# A nanobody interface on a PilZ domain-containing protein

The starting design was a 120-residue nanobody (VHH) directed at a PilZ domain-containing protein. Residues are numbered sequentially along each chain, without an antibody numbering scheme. All structures and binding effects here were model predictions, and experiments might show something different.

Target sequence: MLASRTSATTSNPWAEAAYAVPLRVDRSRAPLYRLANVGHEPLEGLTFSLLGSGVMNTGTPRRLDVGATLEVTIRGEDLARRSVLVVRWFRPTGEEYLWRVSF

Starting nanobody: EVQLVESGGGLVQPGGSLRLSCTTSTSILRFRKMGWYRQAPGKQRELVASITILGSTYYADSMKGRFTISRDNARNTVFLEMNNLTTEDTAVYYCNAKDWDGGGPPEQYWGQGTQVTVSS

Folding the sequences together gives this model.
């Protein structure tokens, strides 16, 4: 799975257009979903957006340090077909990335 | 198959305004990003504006303050509102939609384009 940089241009010449998603999602306790930073750098301004159908509790944007976890509760019927869940973060160098999570 | 259909182009006087629309054959929630590009005769195609699935916008420097990109998810449509047009804005304007990155090169889709002509 790849996370995609949102900007077509960047002032950072090392910024990747896409890179391996540094998050693992535990779905075993739905409607509670747990995400862990399994990468090697912190993720800044981490947010969730549920598009389409369903209801989600959301928090303010937050930093997710390496090895840390966070949880969200998402409720709805047929979420896989009726909803799109998008995770957004910034890498420490400032570039914004998006990932569409599969339910 | 994904189809993008632009509309709203035409002839306008300098200082005028136009609103371009791009309607997709599928939900625009499929795409991580949509945008508008333009190509004037003899020039390379250039990005005008883009908007992500989350609503974050980007504008090329020469378009800032004059152009506004927006999206309407319920109508599967992306808009480009163009104000204070000059003859240098004369071009074919193309709608673009980018799929999510996968294991290979990400798919992108183009419309046929709509002509914008700014002339007195």
């Amino acid at each position: 799975m790849l996370a995609s940089r949102t900007s077509a241009t960047t002032s950072n010449p090392w910024a990747e257009a896409a890179y391996a998603v540094p998050l693992r999602v535990d779905r075993s306790r739905a409607p509670l979903y747990r995400l862990a930073n399994v990468g090697h750098e912190p993720l800044e301004g981490l947010t969730f957006s549920l598009l389409g159908s369903g209801v989600m509790n959301t928090g303010t944007p937050r930093r997710l340090d390496v090895g840390a976890t966070l949880e969200v509760t998402i409720r709805g019927e047929d979420l896989a077909r009726r909803s799109v869940l998008v995770v957004r973060w910034f890498r420490p160098t400032g570039e914004e990335y998006l990932w569409r999570v599969s339910f | 198959e994904v189809q993008l259909v632009e509309s709203g182009g035409g002839l306008v006087q300098p200082g005028g305004s136009l609103r371009l629309s791009c309607t997709t054959s599928t939900s625009i929630l499929r795409f991580r990003k949509m945008g508008w590009y333009r190509q004037a005769p003899g020039k390379q195609r250039e990005l005008v504006a883009s908007i992500t699935i989350l609503g974050s916008t980007y504008y090329a420097d020469s378009m800032k303050g004059r152009f506004t990109i927006s999206r309407d998810n319920a109508r599967n449509t992306v808009f480009l509102e163009m104000n204070n047009l000059t003859t240098e804005d004369t071009a074919v304007y193309y709608c673009n939609a980018k799929d999510w990155d996968g294991g290979g090169p990400p798919e992108q889709y183009w419309g046929q384009g709509t002509q914008v002509t700014v002339s007195s």

The nanobody sat against a largely hydrophobic face of the target's strands. Binder L29 in CDR1 lay on target L51. In CDR2, binder I53 rested on target L51 and V86, and binder L54 on target V86, R88 and L98. From CDR3, binder W100 covered target V86, L98, W99 and R100.

The other contacts lay toward the target's N-terminus. Binder R32 met target S4, binder T52 met target T6, and binder D101 lay against target L2 and A18 while hydrogen bonding to target S4. Each variant was made from the running best and compared with it.

## The flanks of CDR1 and CDR2

R30K exchanged one positive side chain for another in CDR1, where the arginine had only grazed target R100. The variant was a keeper, predicted to bind the target better, and it became the running best.

The lysine made no lasting contact of its own, but the nanobody settled differently. Binder L47, in the framework, came against target P13 and W14, and binder T52 reached target L98. Binder D101 left target L2, S4 and A18. The benefit may have come from this new seating, although the contacts did not explain how the lysine brought it about.

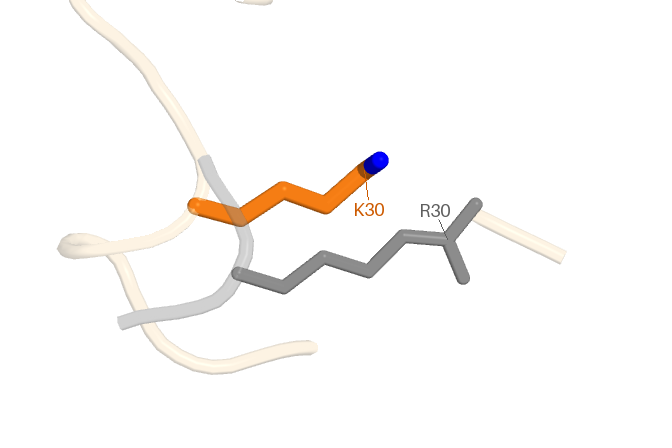
R30K, with no target residue near enough to draw; close-ups show the old side chain in gray, the new one in orange and target residues in blue. Only one of the repeated predictions is pictured each time, with dashes for its possible hydrogen bonds; the text goes by what most predictions agree on, which may be fewer bonds.

Y59Q put glutamine in place of a CDR2 tyrosine that lightly brushed target W14. With Y59Q applied, predicted binding to the target was reduced.

The glutamine held no steady contact, and the pose moved. Binder L47 came off target P13 and W14, and binder S56 lost a hydrogen bond to target E96. In exchange, binder R32 met target S4 and formed a salt bridge with target E16, while binder T52 returned to target T6. The tyrosine ring may have supported the seating against the target's P13 loop despite touching so little itself.

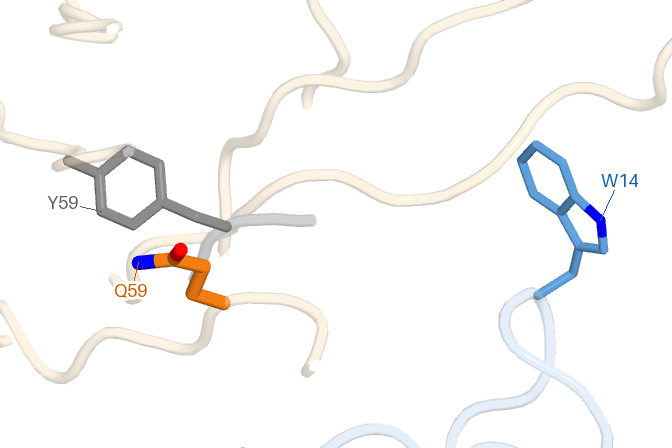
Y59Q beside target W14.

Y58T shortened the neighboring CDR2 tyrosine, which lay along target S11, N12 and P13 and hydrogen bonded to target E96. Modelled binding with Y58T worsened.

The threonine had no stable contact with the target. As the pose shifted, binder S56 lost its bond to target E96, and binder D101 lost the hydrogen bonds it had been making to target T9. Threonine kept a hydroxyl, but presumably lacked the reach and flat surface needed to span the loop and the nearby strand.

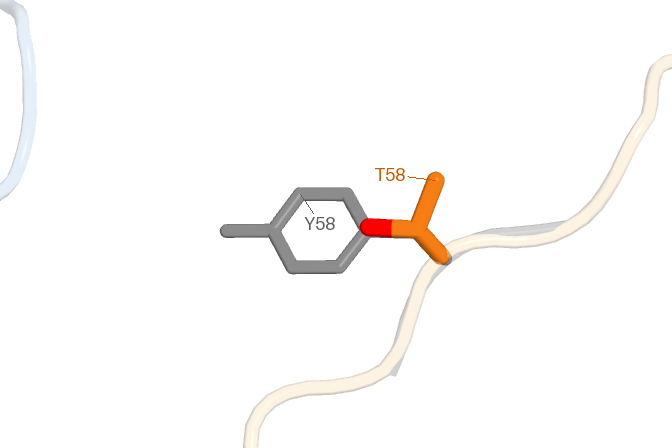
Y58T, with the old binder laid onto the new pose and no target residue near enough to draw.

## Around the target's N-terminal stretch

R32Y replaced a CDR1 arginine that made glancing contact with target T9, E16 and L98. With the running best as the baseline, it sharply lowered predicted affinity.

No reliable pose emerged, so there were no new contacts to interpret. A flexible, positive side chain may have suited the space near the acidic target E16 better than a rigid, neutral ring.

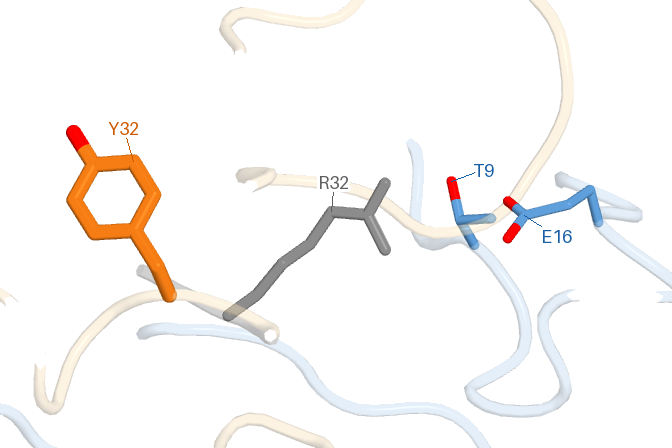
R32Y laid onto the earlier design's pose, with target T9 and E16.

D101S removed a CDR3 carboxylate that hydrogen bonded to target T9, including its backbone. Against the target, this variant showed a loss in computed affinity.

The serine only skimmed target L2 and S4. The nanobody moved so that binder R32 and T52 met target S4 and T6, while binder L47 left target P13 and W14 and binder Y58 left target S11. Shorter and uncharged, serine probably could not hold the target's T9 segment as aspartate had.

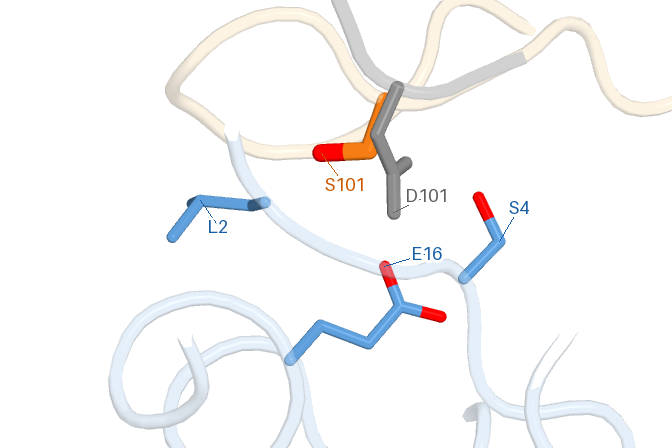
D101S with target L2, S4 and E16, the old binder laid onto the new pose.

Y58D put an acid in place of the tyrosine that bridged the target's S11 to P13 loop and target E96. Binding was predicted to weaken relative to the running best.

In the shifted pose, the aspartate made only faint contact with target S7, A8 and T9. Binder D101 regained its bond to target S4, but binder L47 lost target P13 and W14, and binder S56 lost target E96. As with threonine, the missing ring was the likely problem. A negative charge would also be a poor partner for target E96.

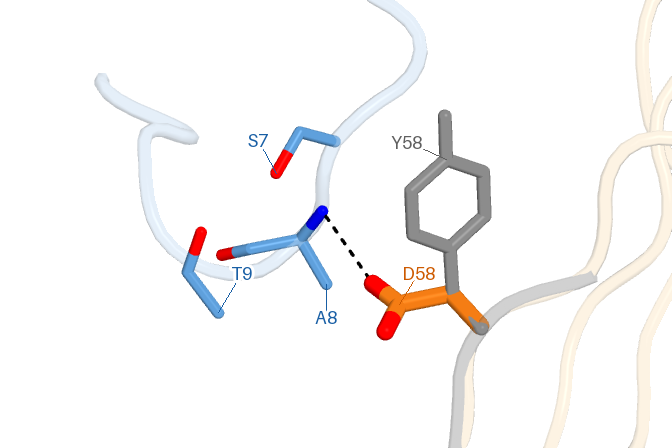
Y58D with target S7, A8 and T9, the old binder laid onto the new pose.

## The strand face and the adjoining loop

L29I moved the branch point of the CDR1 leucine that rested on target L51. The variant was dropped, as it was expected to bind the target worse.

The isoleucine still lay on target L51 and also reached target V84, and binder R32 gained a salt bridge to target E16. However, binder D101 lost its hydrogen bonds to target T9. Branching next to the backbone may have altered how CDR1 sat, at a cost that the added contacts did not repay.

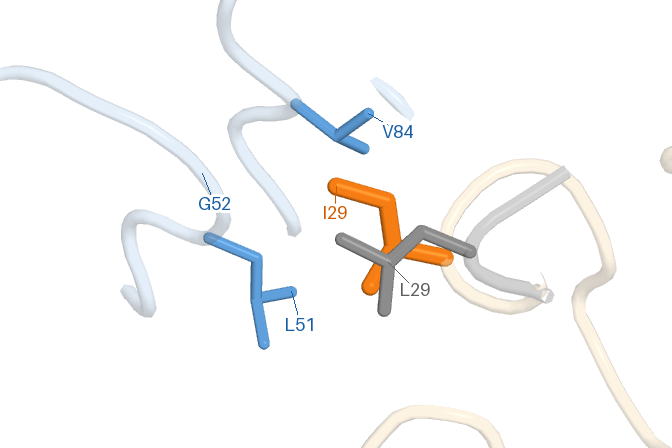
L29I with target L51, G52 and V84.

Y58M offered a long, flexible hydrophobic chain in place of the tyrosine on target S11, N12, P13 and E96. With this replacement applied, binding was presumably reduced, going by the prediction.

The methionine just brushed target A8 and P13. Binder A60, in the framework, lost its contact with target W14, and binder D101 again let go of target T9. Length and hydrophobicity were apparently not enough without the tyrosine's flat face and hydroxyl.

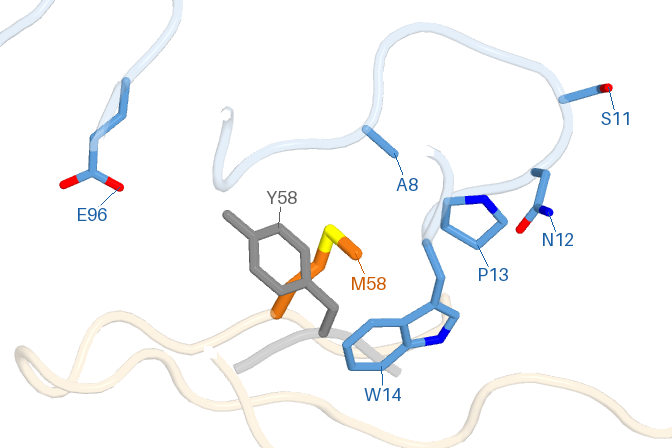
Y58M with target A8, the S11 to W14 loop and E96.

L54F enlarged the CDR2 leucine that sat among target V86, R88 and L98. Predicted binding with L54F worsened greatly.

The variant could not be placed on the target with any certainty. Phenylalanine preserved the hydrophobic character, so the likelier difficulty was fitting a wider, rigid ring where the leucine had been.

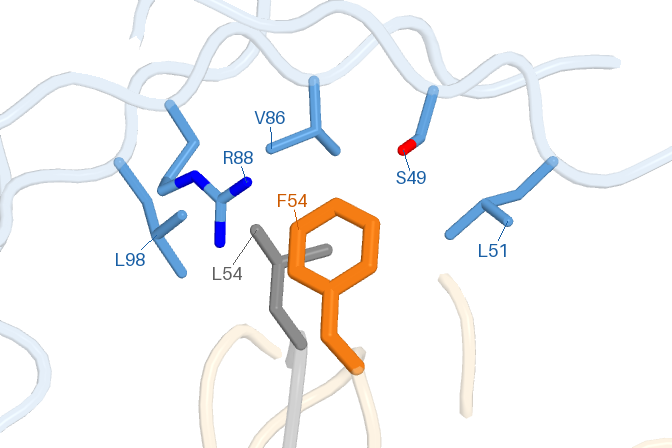
L54F with target S49, L51, V86, R88 and L98.

Y58L placed a compact hydrophobic side chain where the tyrosine covered target S11, N12 and P13 and bonded to target E96. Compared with the running best, it lowered modelled affinity.

The leucine made only marginal contact with target A8. The pose slid toward the starting contacts, with binder R32 on target S4, binder T52 on target T6 and binder D101 on target L2. Binder L47, S56 and A60 lost target P13, E96 and W14, respectively. Polar, acidic and aliphatic replacements had now all fallen short, suggesting that the loop favored the tyrosine's shape. None separated the role of the ring from that of its hydroxyl.

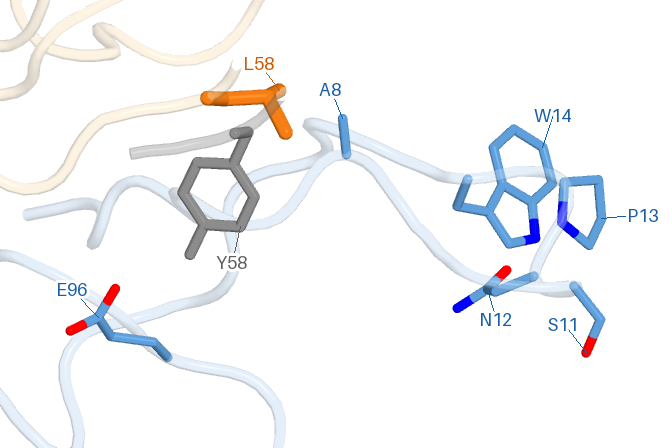
Y58L with target A8, the S11 to W14 loop and E96.

W100F trimmed the CDR3 tryptophan that covered target V86, L98, W99 and R100. The variant showed a large loss in predicted affinity.

The phenylalanine touched the same target residues, and binder R32 came to rest on target L98. The pose nevertheless shifted, pulling binder L47 from target P13 and W14 and breaking the bond from binder S56 to target E96. The larger indole probably filled this surface more fully and helped orient the nanobody. Keeping the same neighbors did not guarantee the same fit.

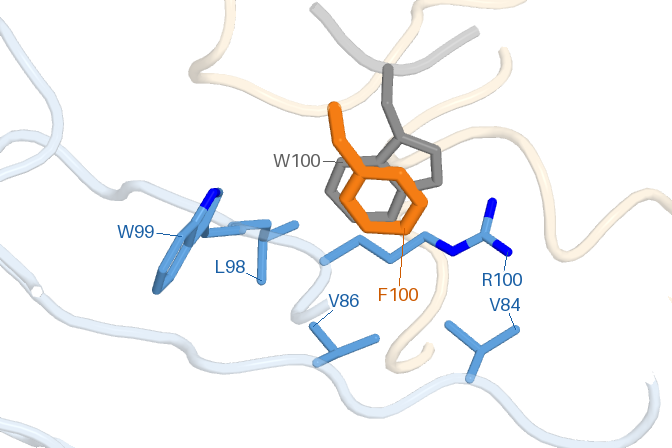
W100F with target V84, V86, L98, W99 and R100.

L29T put a smaller, polar residue in place of the leucine on target L51. Computed binding was greatly weakened relative to the running best.

The threonine lost target L51 and only grazed target V84. Binder A60 left target W14, and binder D101 lost its bonds to target T9. Threonine shares isoleucine's branching near the backbone but offers less hydrophobic surface, which may explain why it cost more.

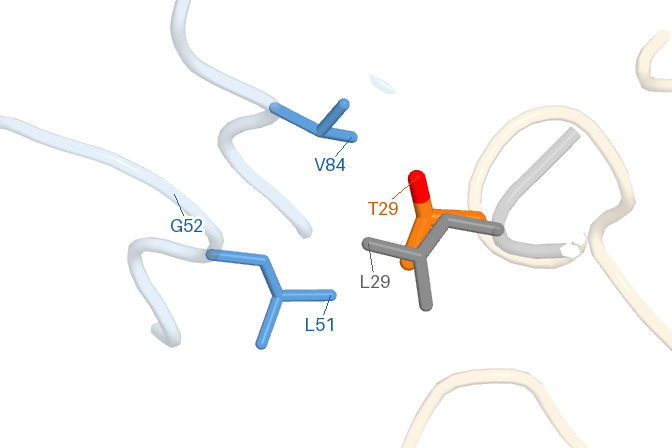
L29T with target L51, G52 and V84.

## Target P13 and the patch around target V86

K33R replaced a CDR1 lysine that formed a salt bridge with target E16. This variant was predicted to bind the target better and was kept, so the running best now carried R30K+K33R.

The arginine lay against target P13 instead of pairing with target E16, and binder S50 also came into contact with that proline. Arginine's longer side chain and flat guanidinium group may have offered a better surface for the proline ring. Closer packing there apparently outweighed the lost salt bridge.

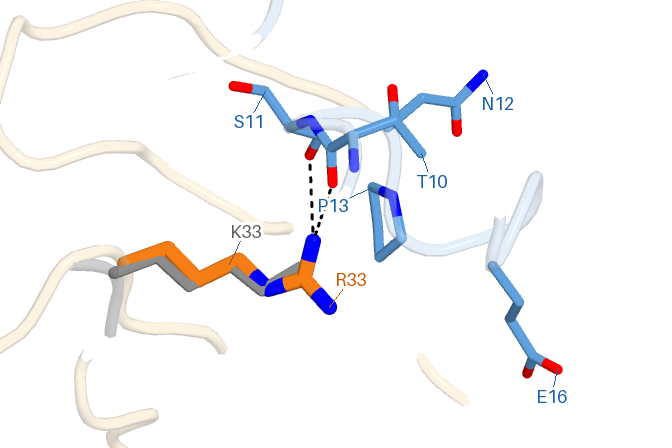
K33R with target T10, S11, N12, P13 and E16.

W100M exchanged the tryptophan on target V86, L98, W99 and R100 for a nonaromatic chain. With W100M applied, expected binding was severely reduced.

No dependable pose was found. Together with the phenylalanine variant, this suggested that the site needed the breadth of tryptophan as well as its hydrophobicity.

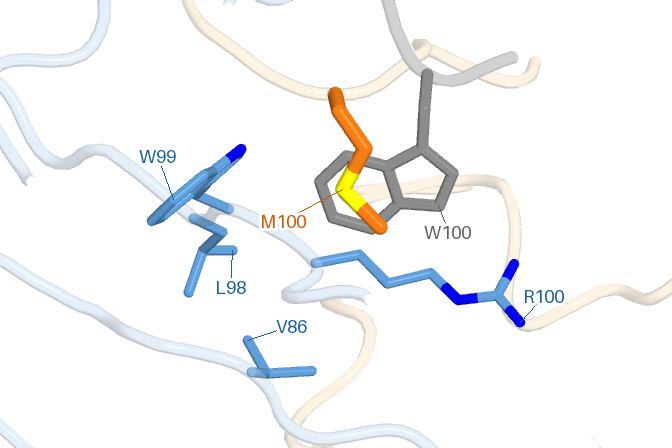
W100M with target V86, L98, W99 and R100.

S50E lengthened and charged the CDR2 serine that now touched target P13. Modelled binding with S50E became much worse.

The complex had no well-defined arrangement. Binder L47, R33 and Y58 also gathered around that proline, so a glutamate probably had little room and may have been costly to shield from water.

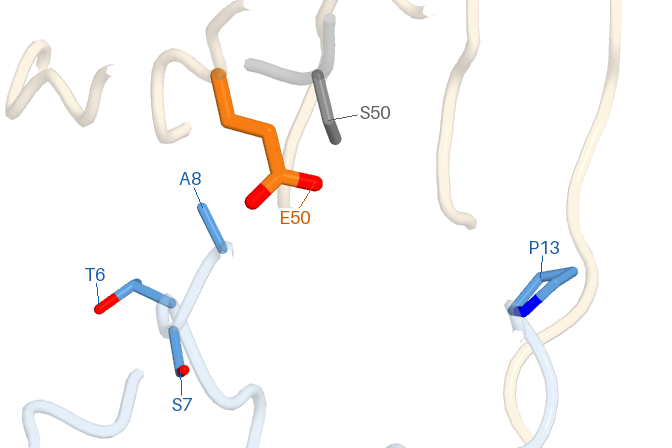
S50E with target T6, S7, A8 and P13.

I53L swapped the CDR2 isoleucine on target L51 and V86 for its isomer. Against the running best, it lowered predicted affinity steeply.

There was no trustworthy pose to show why so modest a replacement cost so much. Isoleucine's branching may have mattered either for the fit on the strands or for the shape of CDR2 itself.

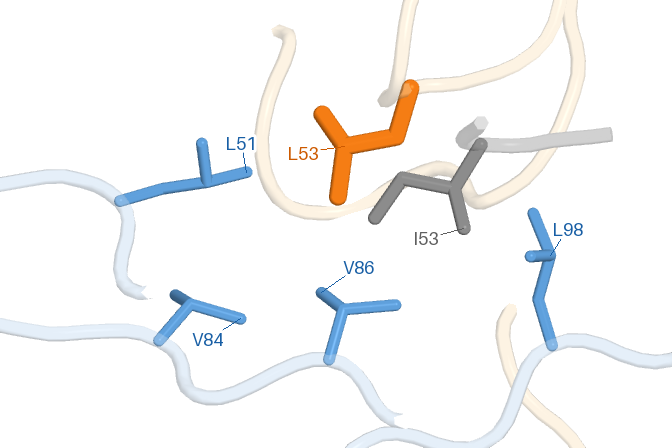
I53L with target L51, V84, V86 and L98.

L54D introduced an acid in place of the leucine on target V86, R88 and L98. The variant showed a large loss in computed affinity.

It too yielded no convincing pose. Although target R88 offered a possible charge partner, aspartate would have set a carboxylate against the hydrophobic target V86 and L98. Taken with L54F, this suggested that the site selected for both nonpolar character and size.

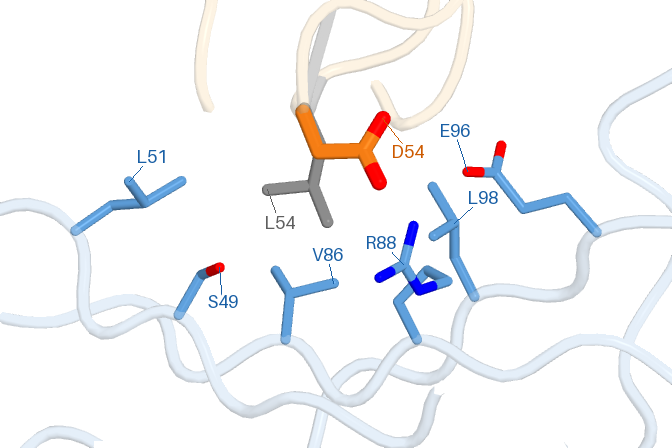
L54D laid onto the earlier design's pose, with target S49, L51, V86, R88, E96 and L98.

## What the target favors

The best design overall was R30K+K33R. It was predicted to bind far better than the starting nanobody, and its interface was modelled with confidence.

Final nanobody: EVQLVESGGGLVQPGGSLRLSCTTSTSILKFRRMGWYRQAPGKQRELVASITILGSTYYADSMKGRFTISRDNARNTVFLEMNNLTTEDTAVYYCNAKDWDGGGPPEQYWGQGTQVTVSS

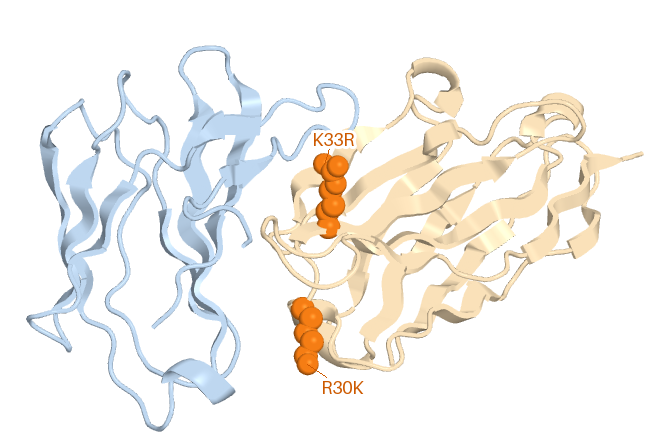
The whole final complex, with the target in pale blue, the binder in pale orange and the side chains that differ from the start as orange spheres.

The predictions favored closely fitted hydrophobic side chains on the target's strands. These were leucine at binder 29 for target L51, isoleucine at binder 53 for target L51 and V86, and leucine at binder 54 for target V86, R88 and L98. Tryptophan at binder 100 covered target V86 and L98 to R100.

They also favored enclosing the target's S11 to W14 loop, with tyrosine at binder 58, arginine at 33 and a small serine at 50 around target P13. Binder L47 and A60 met target W14, binder T52 lay between target S11 and L98, and binder S56 bonded to target E96, though none of these was varied. At the margins, the preferred binder residues were K30, R32, Y59 and D101, of which only R32 held a steady contact in the final complex, on target T9.

The replacements to avoid, according to these predictions, were acids at binder 50, 54 or 58, smaller side chains at 58 or 100, rings at 32 or 54, a small polar residue at 29, and even leucine and isoleucine swaps at 29 or 53. Variants that regained contacts with target L2, S4 or T6 while loosening their hold on target P13 and W14 were consistently predicted to bind less well.